Minibinder variants against an Oscillospiraceae ethanolamine utilization protein

The starting design, an 88-residue minibinder, rested its third and fourth helices and their connecting loop against an arginine-rich face of an ethanolamine utilization protein from Oscillospiraceae. All structures and binding effects here were computed, and none was measured.

Target sequence: MRLEWRGRTLVITWLPVGAMGRLAAMAPASPGETEVLAALLAGARVCLERKALEYRLYRRTAPPSIYRRCLALERQLREMGICVAGTGGR

Starting design: MLEELVKELKKYGVSDERLAKLIADMEKLAAKRLDEDYLYILLYNANMDVLEDSIAENGQEKYSEEEISAAEKFVENFVLEYVKEKLS

Modelled complex:
């Protein structure tokens, strides 16, 4: 995954499918995943753009059940406090 | 305004039950005195969730890339205008 601090906001600029699943499960396996969860637990602002979500590249090719799980995982991240911005996005 | 949203989302197979829930949720969010940018994000994501669920359930192959892109753009524009109306 790729991260960038923009002021007081931690921005996820690239989120692989595996990292998305591990964040949603609160089961970090990398320094980046650990940093994101630490920021959320500290009440810091964490955001990503929808284009940073790797799973969206597979909209046409992924089996429907897998793609719907990815949609649900994104929603879970939003419920955990990650701001998902839609503007300017594919 | 809401009639246009209903017509558009029904093109993608969104059920009347989901539309009713979405509209109720949108009205609740609009009543909360939220920051304009935050309200936009919540409303946008609520609409996109409903749209994308229906597209995935019906089958992504039933919709062209152009149709899906047009629906996404419709939601962006609709939510922007809805927020303007509710905060004016």
């Amino acid at each position: 995954m790729r991260l960038e601090w923009r002021g007081r906001t931690l921005v996820i600029t690239w989120l692989p499918v595996g990292a998305m699943g591990r964040l949603a499960a609160m089961a970090p396996a990398s320094p980046g995943e650990t940093e994101v969860l630490a920021a959320l637990l500290a009440g810091a602002r964490v955001c990503l753009e929808r284009k940073a979500l790797e799973y969206r590249l597979y909209r046409r090719t992924a089996p429907p059940s897998i793609y719907r799980r990815c949609l649900a995982l994104e929603r879970q991240l939003r419920e955990m406090g990650i701001c998902v911005a839609g503007t300017g996005g594919r | 305004m809401l009639e246009e949203l209903v017509k558009e989302l029904k093109k993608y197979g969104v059920s009347d039950e989901r539309l009713a829930k979405l509209i109720a949720d949108m009205e609740k969010l609009a009543a909360k005195r939220l920051d304009e940018d935050y309200l936009y994000i919540l409303l946008y994501n609520a609409n996109m969730d409903v749209l994308e669920d229906s597209i995935a359930e019906n089958g992504q192959e039933k919709y062209s890339e152009e149709e899906i892109s047009a629906a996404e753009k419709f939601v962006e524009n609709f939510v922007l205008e809805y927020v303007k109306e509710k905060l004016s």

On binder helix 3, Asp49, Glu52 and Asp53 formed salt bridges with target arginines, and Asn45 hydrogen-bonded to target Arg50 and the Val84 backbone. The binder's loop and helix 4 met target Arg59 and Arg60. Below, every replacement is in the binder and every arginine belongs to the target.

1. Applied to the starting design, p.Glu65Asp/p.Leu80Lys was predicted to be highly beneficial for binding, and the result became the parent sequence. On helix 4, the shorter Asp65 kept the salt bridges to Arg59 and Arg60, while position 80 made no lasting contact before or after. Binder Gln60 gained hydrogen bonds to Arg59 and packing against target Tyr67, so a better-seated loop may explain the gain.

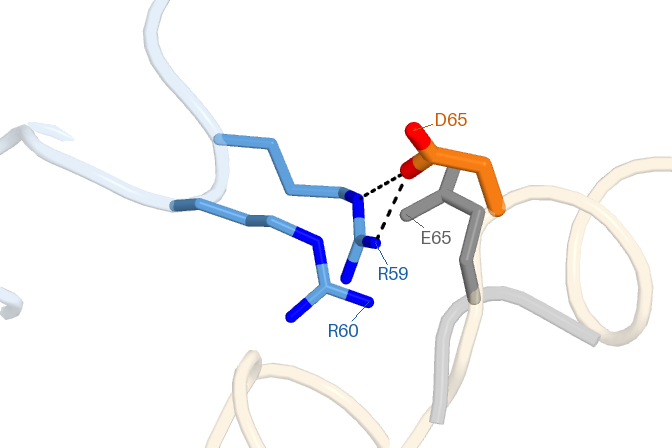
Close-up of p.Glu65Asp, with the old side chain gray, the new one orange, and target Arg59 and Arg60 blue. Throughout, dashed lines are the polar contacts of just the one model drawn; only those that persist from model to model count as bonds in the text.

2. The p.Tyr38Gln/p.Asp65Gln variant's predicted affinity was roughly maintained, and the parent sequence stayed. Position 38, on helix 3, had no stable contact either way. Gln65 lost the salt bridges of Asp65, but binder Glu52 and Glu72 paired with Arg59, perhaps compensating.

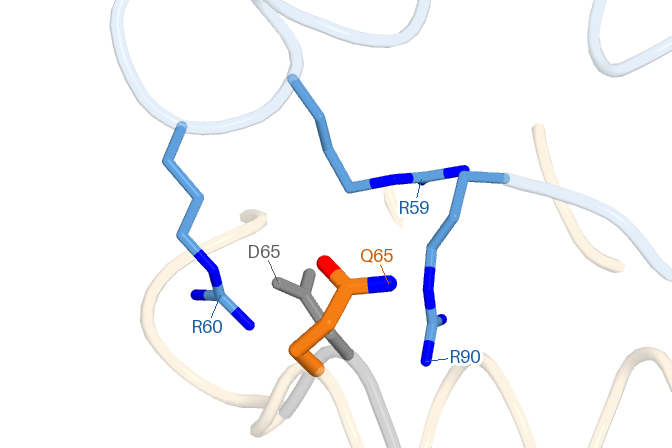
The p.Asp65Gln replacement with target Arg59, Arg60 and Arg90.

3. Bearing p.Gln60Gly/p.Asp65Asn, the binder was predicted to bind far less strongly. Gly60 gave up the hydrogen bonds to Arg59 and the packing against target Tyr67, and Asn65 formed no salt bridges. Since design 2 tolerated an uncharged residue at 65, the loop glycine seemed the likelier cause.

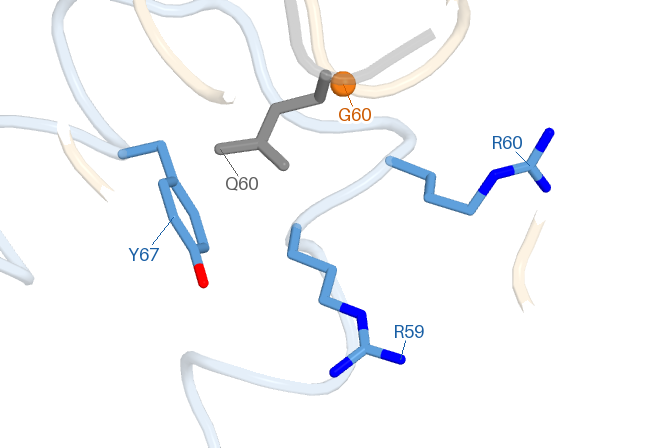
The p.Gln60Gly replacement with target Arg59, Arg60 and Tyr67.

4. The p.Asp37Tyr/p.Ile68Val pair was predicted to benefit binding and was carried forward. On helix 3, position 37 traded a salt bridge with Arg90 for packing against target Cys83, and binder Ile41 gained contact with target Ala85. On helix 4, Val68 rested against Arg59, which isoleucine had only grazed. Covering the target's nonpolar strand plausibly helped, though the replacements were not separated.

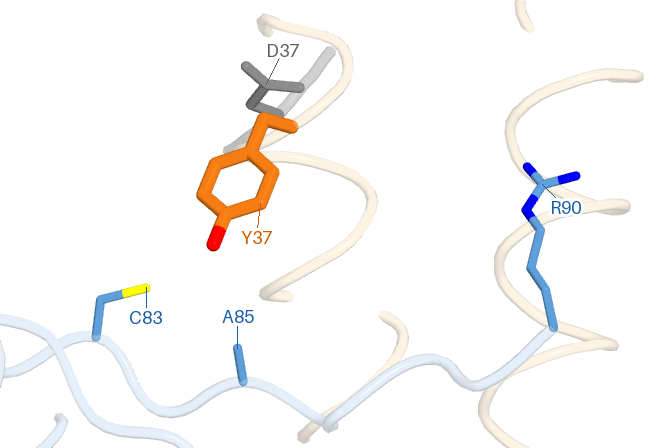
The p.Asp37Tyr replacement with target Cys83, Ala85 and Arg90.

5. The p.Asn45Val variant's computed affinity decreased sharply. Asn45 had lain against Arg78 and hydrogen-bonded to the target Val84 backbone, a bond that valine's side chain cannot make. The variant could not be placed reliably on the target, so the loss of this anchor remained an inference.

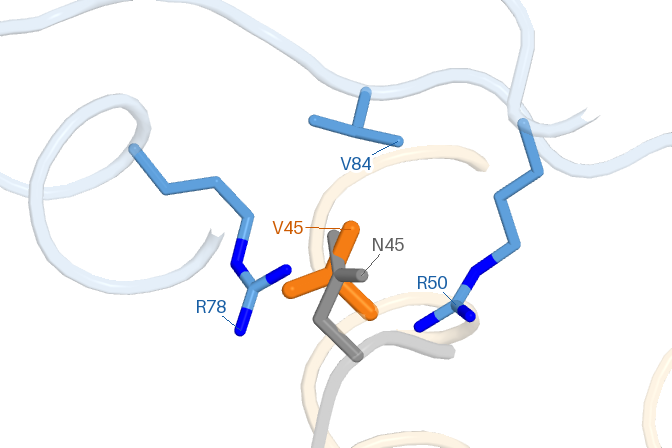
The p.Asn45Val replacement with target Arg50, Arg78 and Val84.

6. With p.Tyr37Gln/p.Ala71Ile, the binder was expected to bind less strongly than the parent sequence. Gln37 lost the ring's contact with target Cys83, and binder Ile41 left target Ala85. Position 71, on helix 4, made no lasting contact in either form, which pointed to the missing ring.

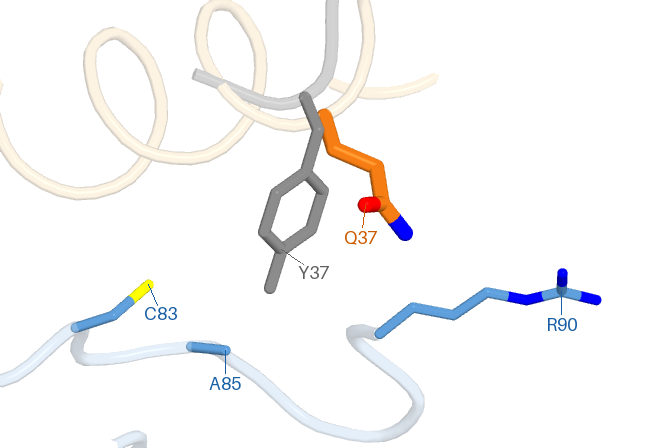
The p.Tyr37Gln replacement with target Cys83, Ala85 and Arg90.

7. Applied to the parent sequence, p.Tyr37Ile/p.Glu76Leu was predicted to be detrimental. Ile37 lost target Cys83, and Leu76, on helix 4, only brushed target Gly86 and Thr87, where glutamate had packed. Hydrophobicity alone may not have substituted for a ring at 37, but either replacement could have been responsible.

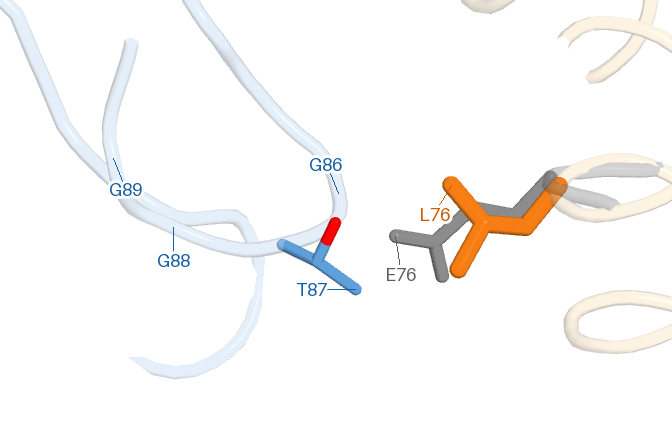
The p.Glu76Leu replacement with target Gly86 and Thr87.

8. The p.Ile55Gln/p.Gln60Trp variant's modelled affinity decreased. Position 55, on helix 3, lost only a marginal contact with Arg59. Trp60 still lay against Arg59 and target Tyr67, but its backbone bonded to Arg60, and the hydrogen bonds from binder positions 60 and 63 to Arg59 disappeared. Bulk apparently did not make up for them.

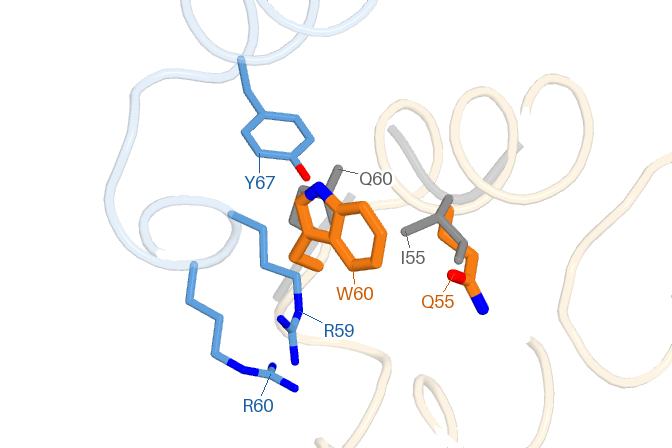
The p.Ile55Gln/p.Gln60Trp replacements with target Arg59, Arg60 and Tyr67.

9. Carrying p.Ile41Asn/p.Val68Leu, the binder was predicted to bind much more weakly. On helix 3, Ile41 had covered target Cys83 and Ala85; Asn41 kept Ala85 and bonded to the target Gly86 backbone, but lost Cys83. Leu68 touched Arg59 as valine had. A polar amide probably suited the nonpolar strand poorly, although the larger leucine may also have disturbed the loop.

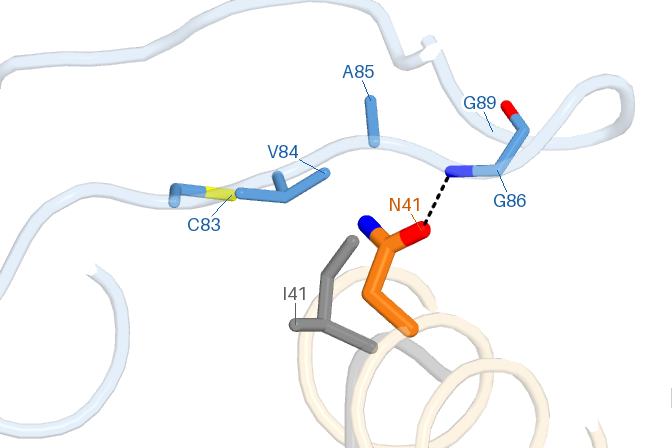
The p.Ile41Asn replacement with target Cys83, Ala85 and Gly86.

10. On its own, p.Asp49Asn was predicted to be about neutral, and it was not kept. Hydrogen bonds replaced the salt bridges to Arg75 and Arg78, and the binder shifted, moving its Tyr44 from Arg50 toward Arg78. A short polar side chain seemed sufficient here, even without charge.

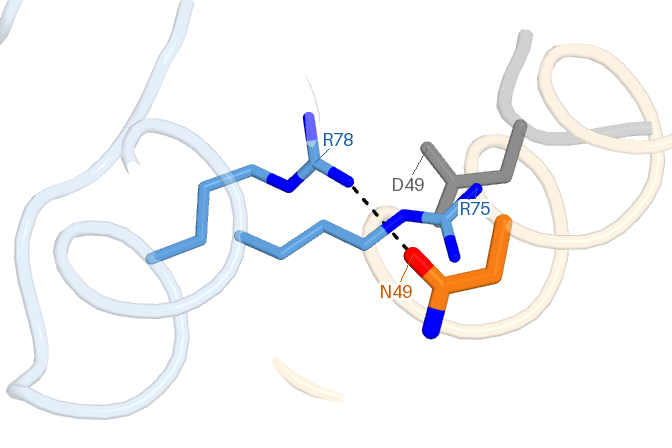
The p.Asp49Asn replacement with target Arg75 and Arg78.

11. The p.Glu76Asp variant's predicted affinity increased, and it became the parent sequence. Glutamate had simply rested against target Gly86 and Thr87, whereas aspartate hydrogen-bonded to the Thr87 backbone and side chain. The shorter reach presumably positioned the carboxylate better. Binder Tyr38 also gained a hydrogen bond to Arg45, and binder Tyr40 to the target Gly86 backbone.

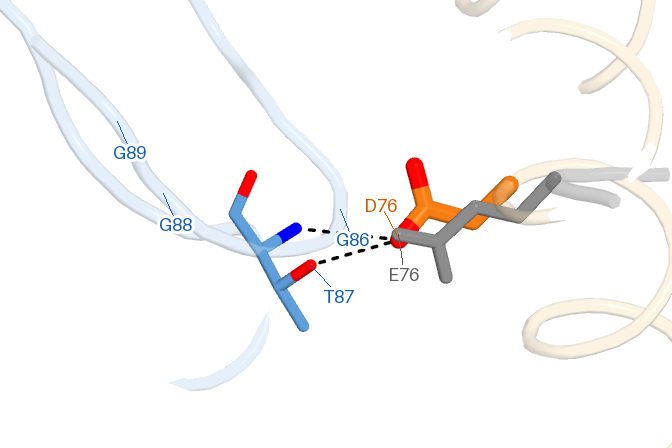
The p.Glu76Asp replacement with target Gly86 and Thr87.

12. Bearing p.Asp49Glu/p.Asp53Glu, the binder was expected to bind less strongly. Glu49 kept the salt bridges to Arg75 and Arg78, but Glu53 lost its pairing with Arg75, and binder Gln60 moved off target Tyr67. Charge was unchanged, so extra length at one or both positions probably fitted less well.

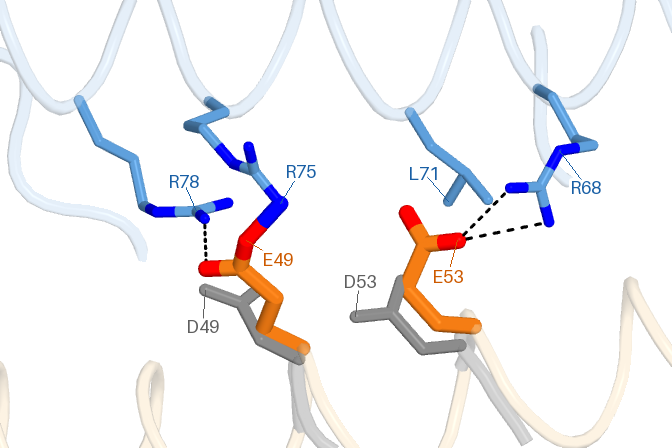
The p.Asp49Glu/p.Asp53Glu replacements with target Arg68, Arg75 and Arg78.

13. In the loop, p.Tyr63Leu was predicted to be detrimental to binding. The backbone at 63 kept its hydrogen bond to Arg59 but lost that to Arg60, and distant binder residues Tyr37 and Ile41 left target Cys83. The tyrosine may have helped indirectly, by shaping the loop.

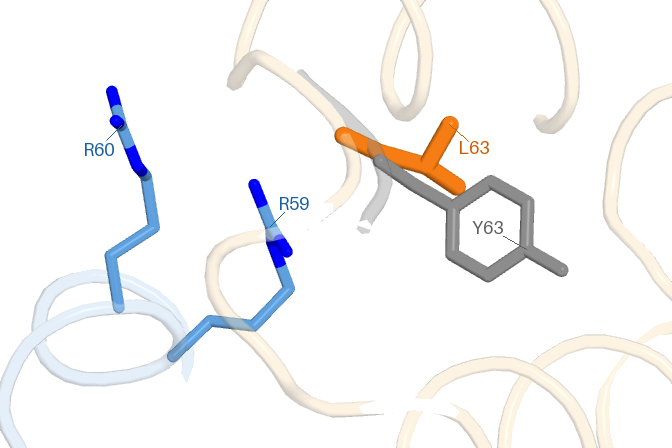
The p.Tyr63Leu replacement with target Arg59 and Arg60.

14. The p.Tyr37Phe/p.Glu72Asp variant's computed affinity was essentially maintained, leaving the parent sequence in place. Phe37 lost Arg90 but still covered target Arg45, Cys47 and Cys83, suggesting that the ring mattered more than its hydroxyl. On helix 4, the salt bridge from position 72 switched from Arg56 to Arg50.

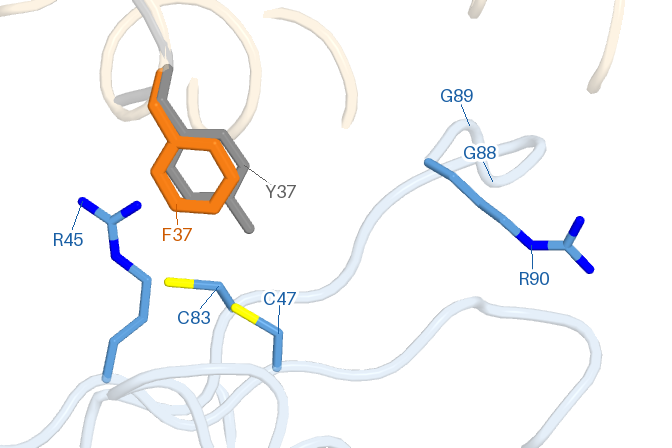
The p.Tyr37Phe replacement with target Arg45, Cys47, Cys83 and Arg90.

15. With p.Met48Tyr/p.Glu52Trp on helix 3, the binder was predicted to bind more weakly. Tyr48 lay against Arg50, as methionine had. Trp52 kept target Leu71 and reached target Arg59 and Tyr67, but forfeited salt bridges to Arg50 and Arg56, a loss the added packing seemingly did not repay.

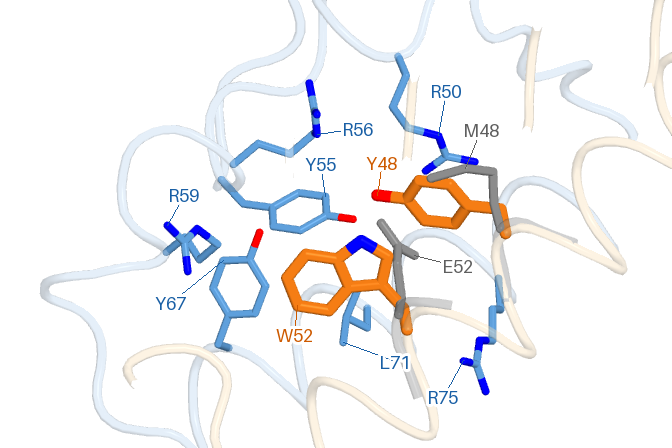
The p.Met48Tyr/p.Glu52Trp replacements with target Arg50, Arg56, Arg59, Tyr67 and Leu71.

16. Applied to the parent sequence, p.Gln60Lys/p.Tyr63Val was predicted to impair binding. Val63 preserved the backbone bonds to Arg59 and Arg60. Lys60 bonded to the target backbone at Arg59 and Ala62 but lost target Tyr67 and the bond to the Arg59 side chain. Positive charge among arginines, or the missing ring at 63, could have been the cause.

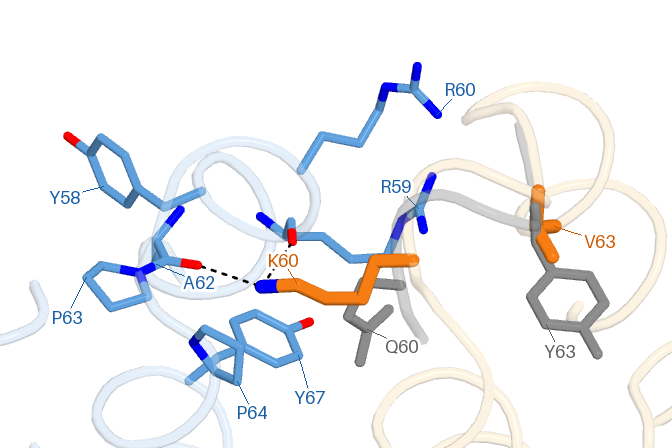
The p.Gln60Lys/p.Tyr63Val replacements with target Arg59, Arg60, Ala62 and Tyr67.

Design 11 was the best overall, with predicted binding far better than that of the starting design and a confidently modelled interface. It carried p.Asp37Tyr/p.Glu65Asp/p.Ile68Val/p.Glu76Asp/p.Leu80Lys.

Final design: MLEELVKELKKYGVSDERLAKLIADMEKLAAKRLDEYYLYILLYNANMDVLEDSIAENGQEKYSDEEVSAAEKFVDNFVKEYVKEKLS

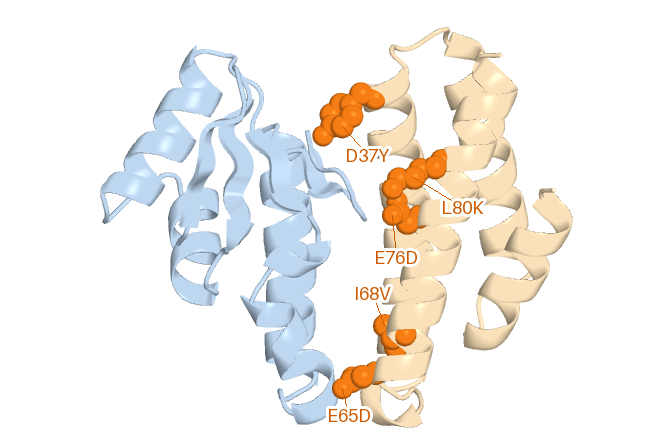
The final complex, with the target pale blue, the binder pale orange and side chains that differ from the start as orange spheres.

Along the target strand from Cys83 to Ala85, the predictions favored a binder with an aromatic ring at 37, nonpolar isoleucine at 41 and asparagine at 45 to bond with the backbone. Beside target Thr87, they favored a short acid at binder position 76. Facing the arginines, they favored binder Glu52 and Asp53, aspartate or asparagine at 49, and a loop holding Gln60 and Tyr63. Binder Asp65 was retained, though its charge appeared dispensable.

The predictions argued against valine at 45, leucine at 63, losing the ring at 37, a polar residue at 41, tryptophan at 52, longer acids at 49 and 53 together, and glycine, tryptophan or lysine at 60. Only positions 45, 49, 63 and 76 were changed alone, so the other preferences were inferred from paired replacements.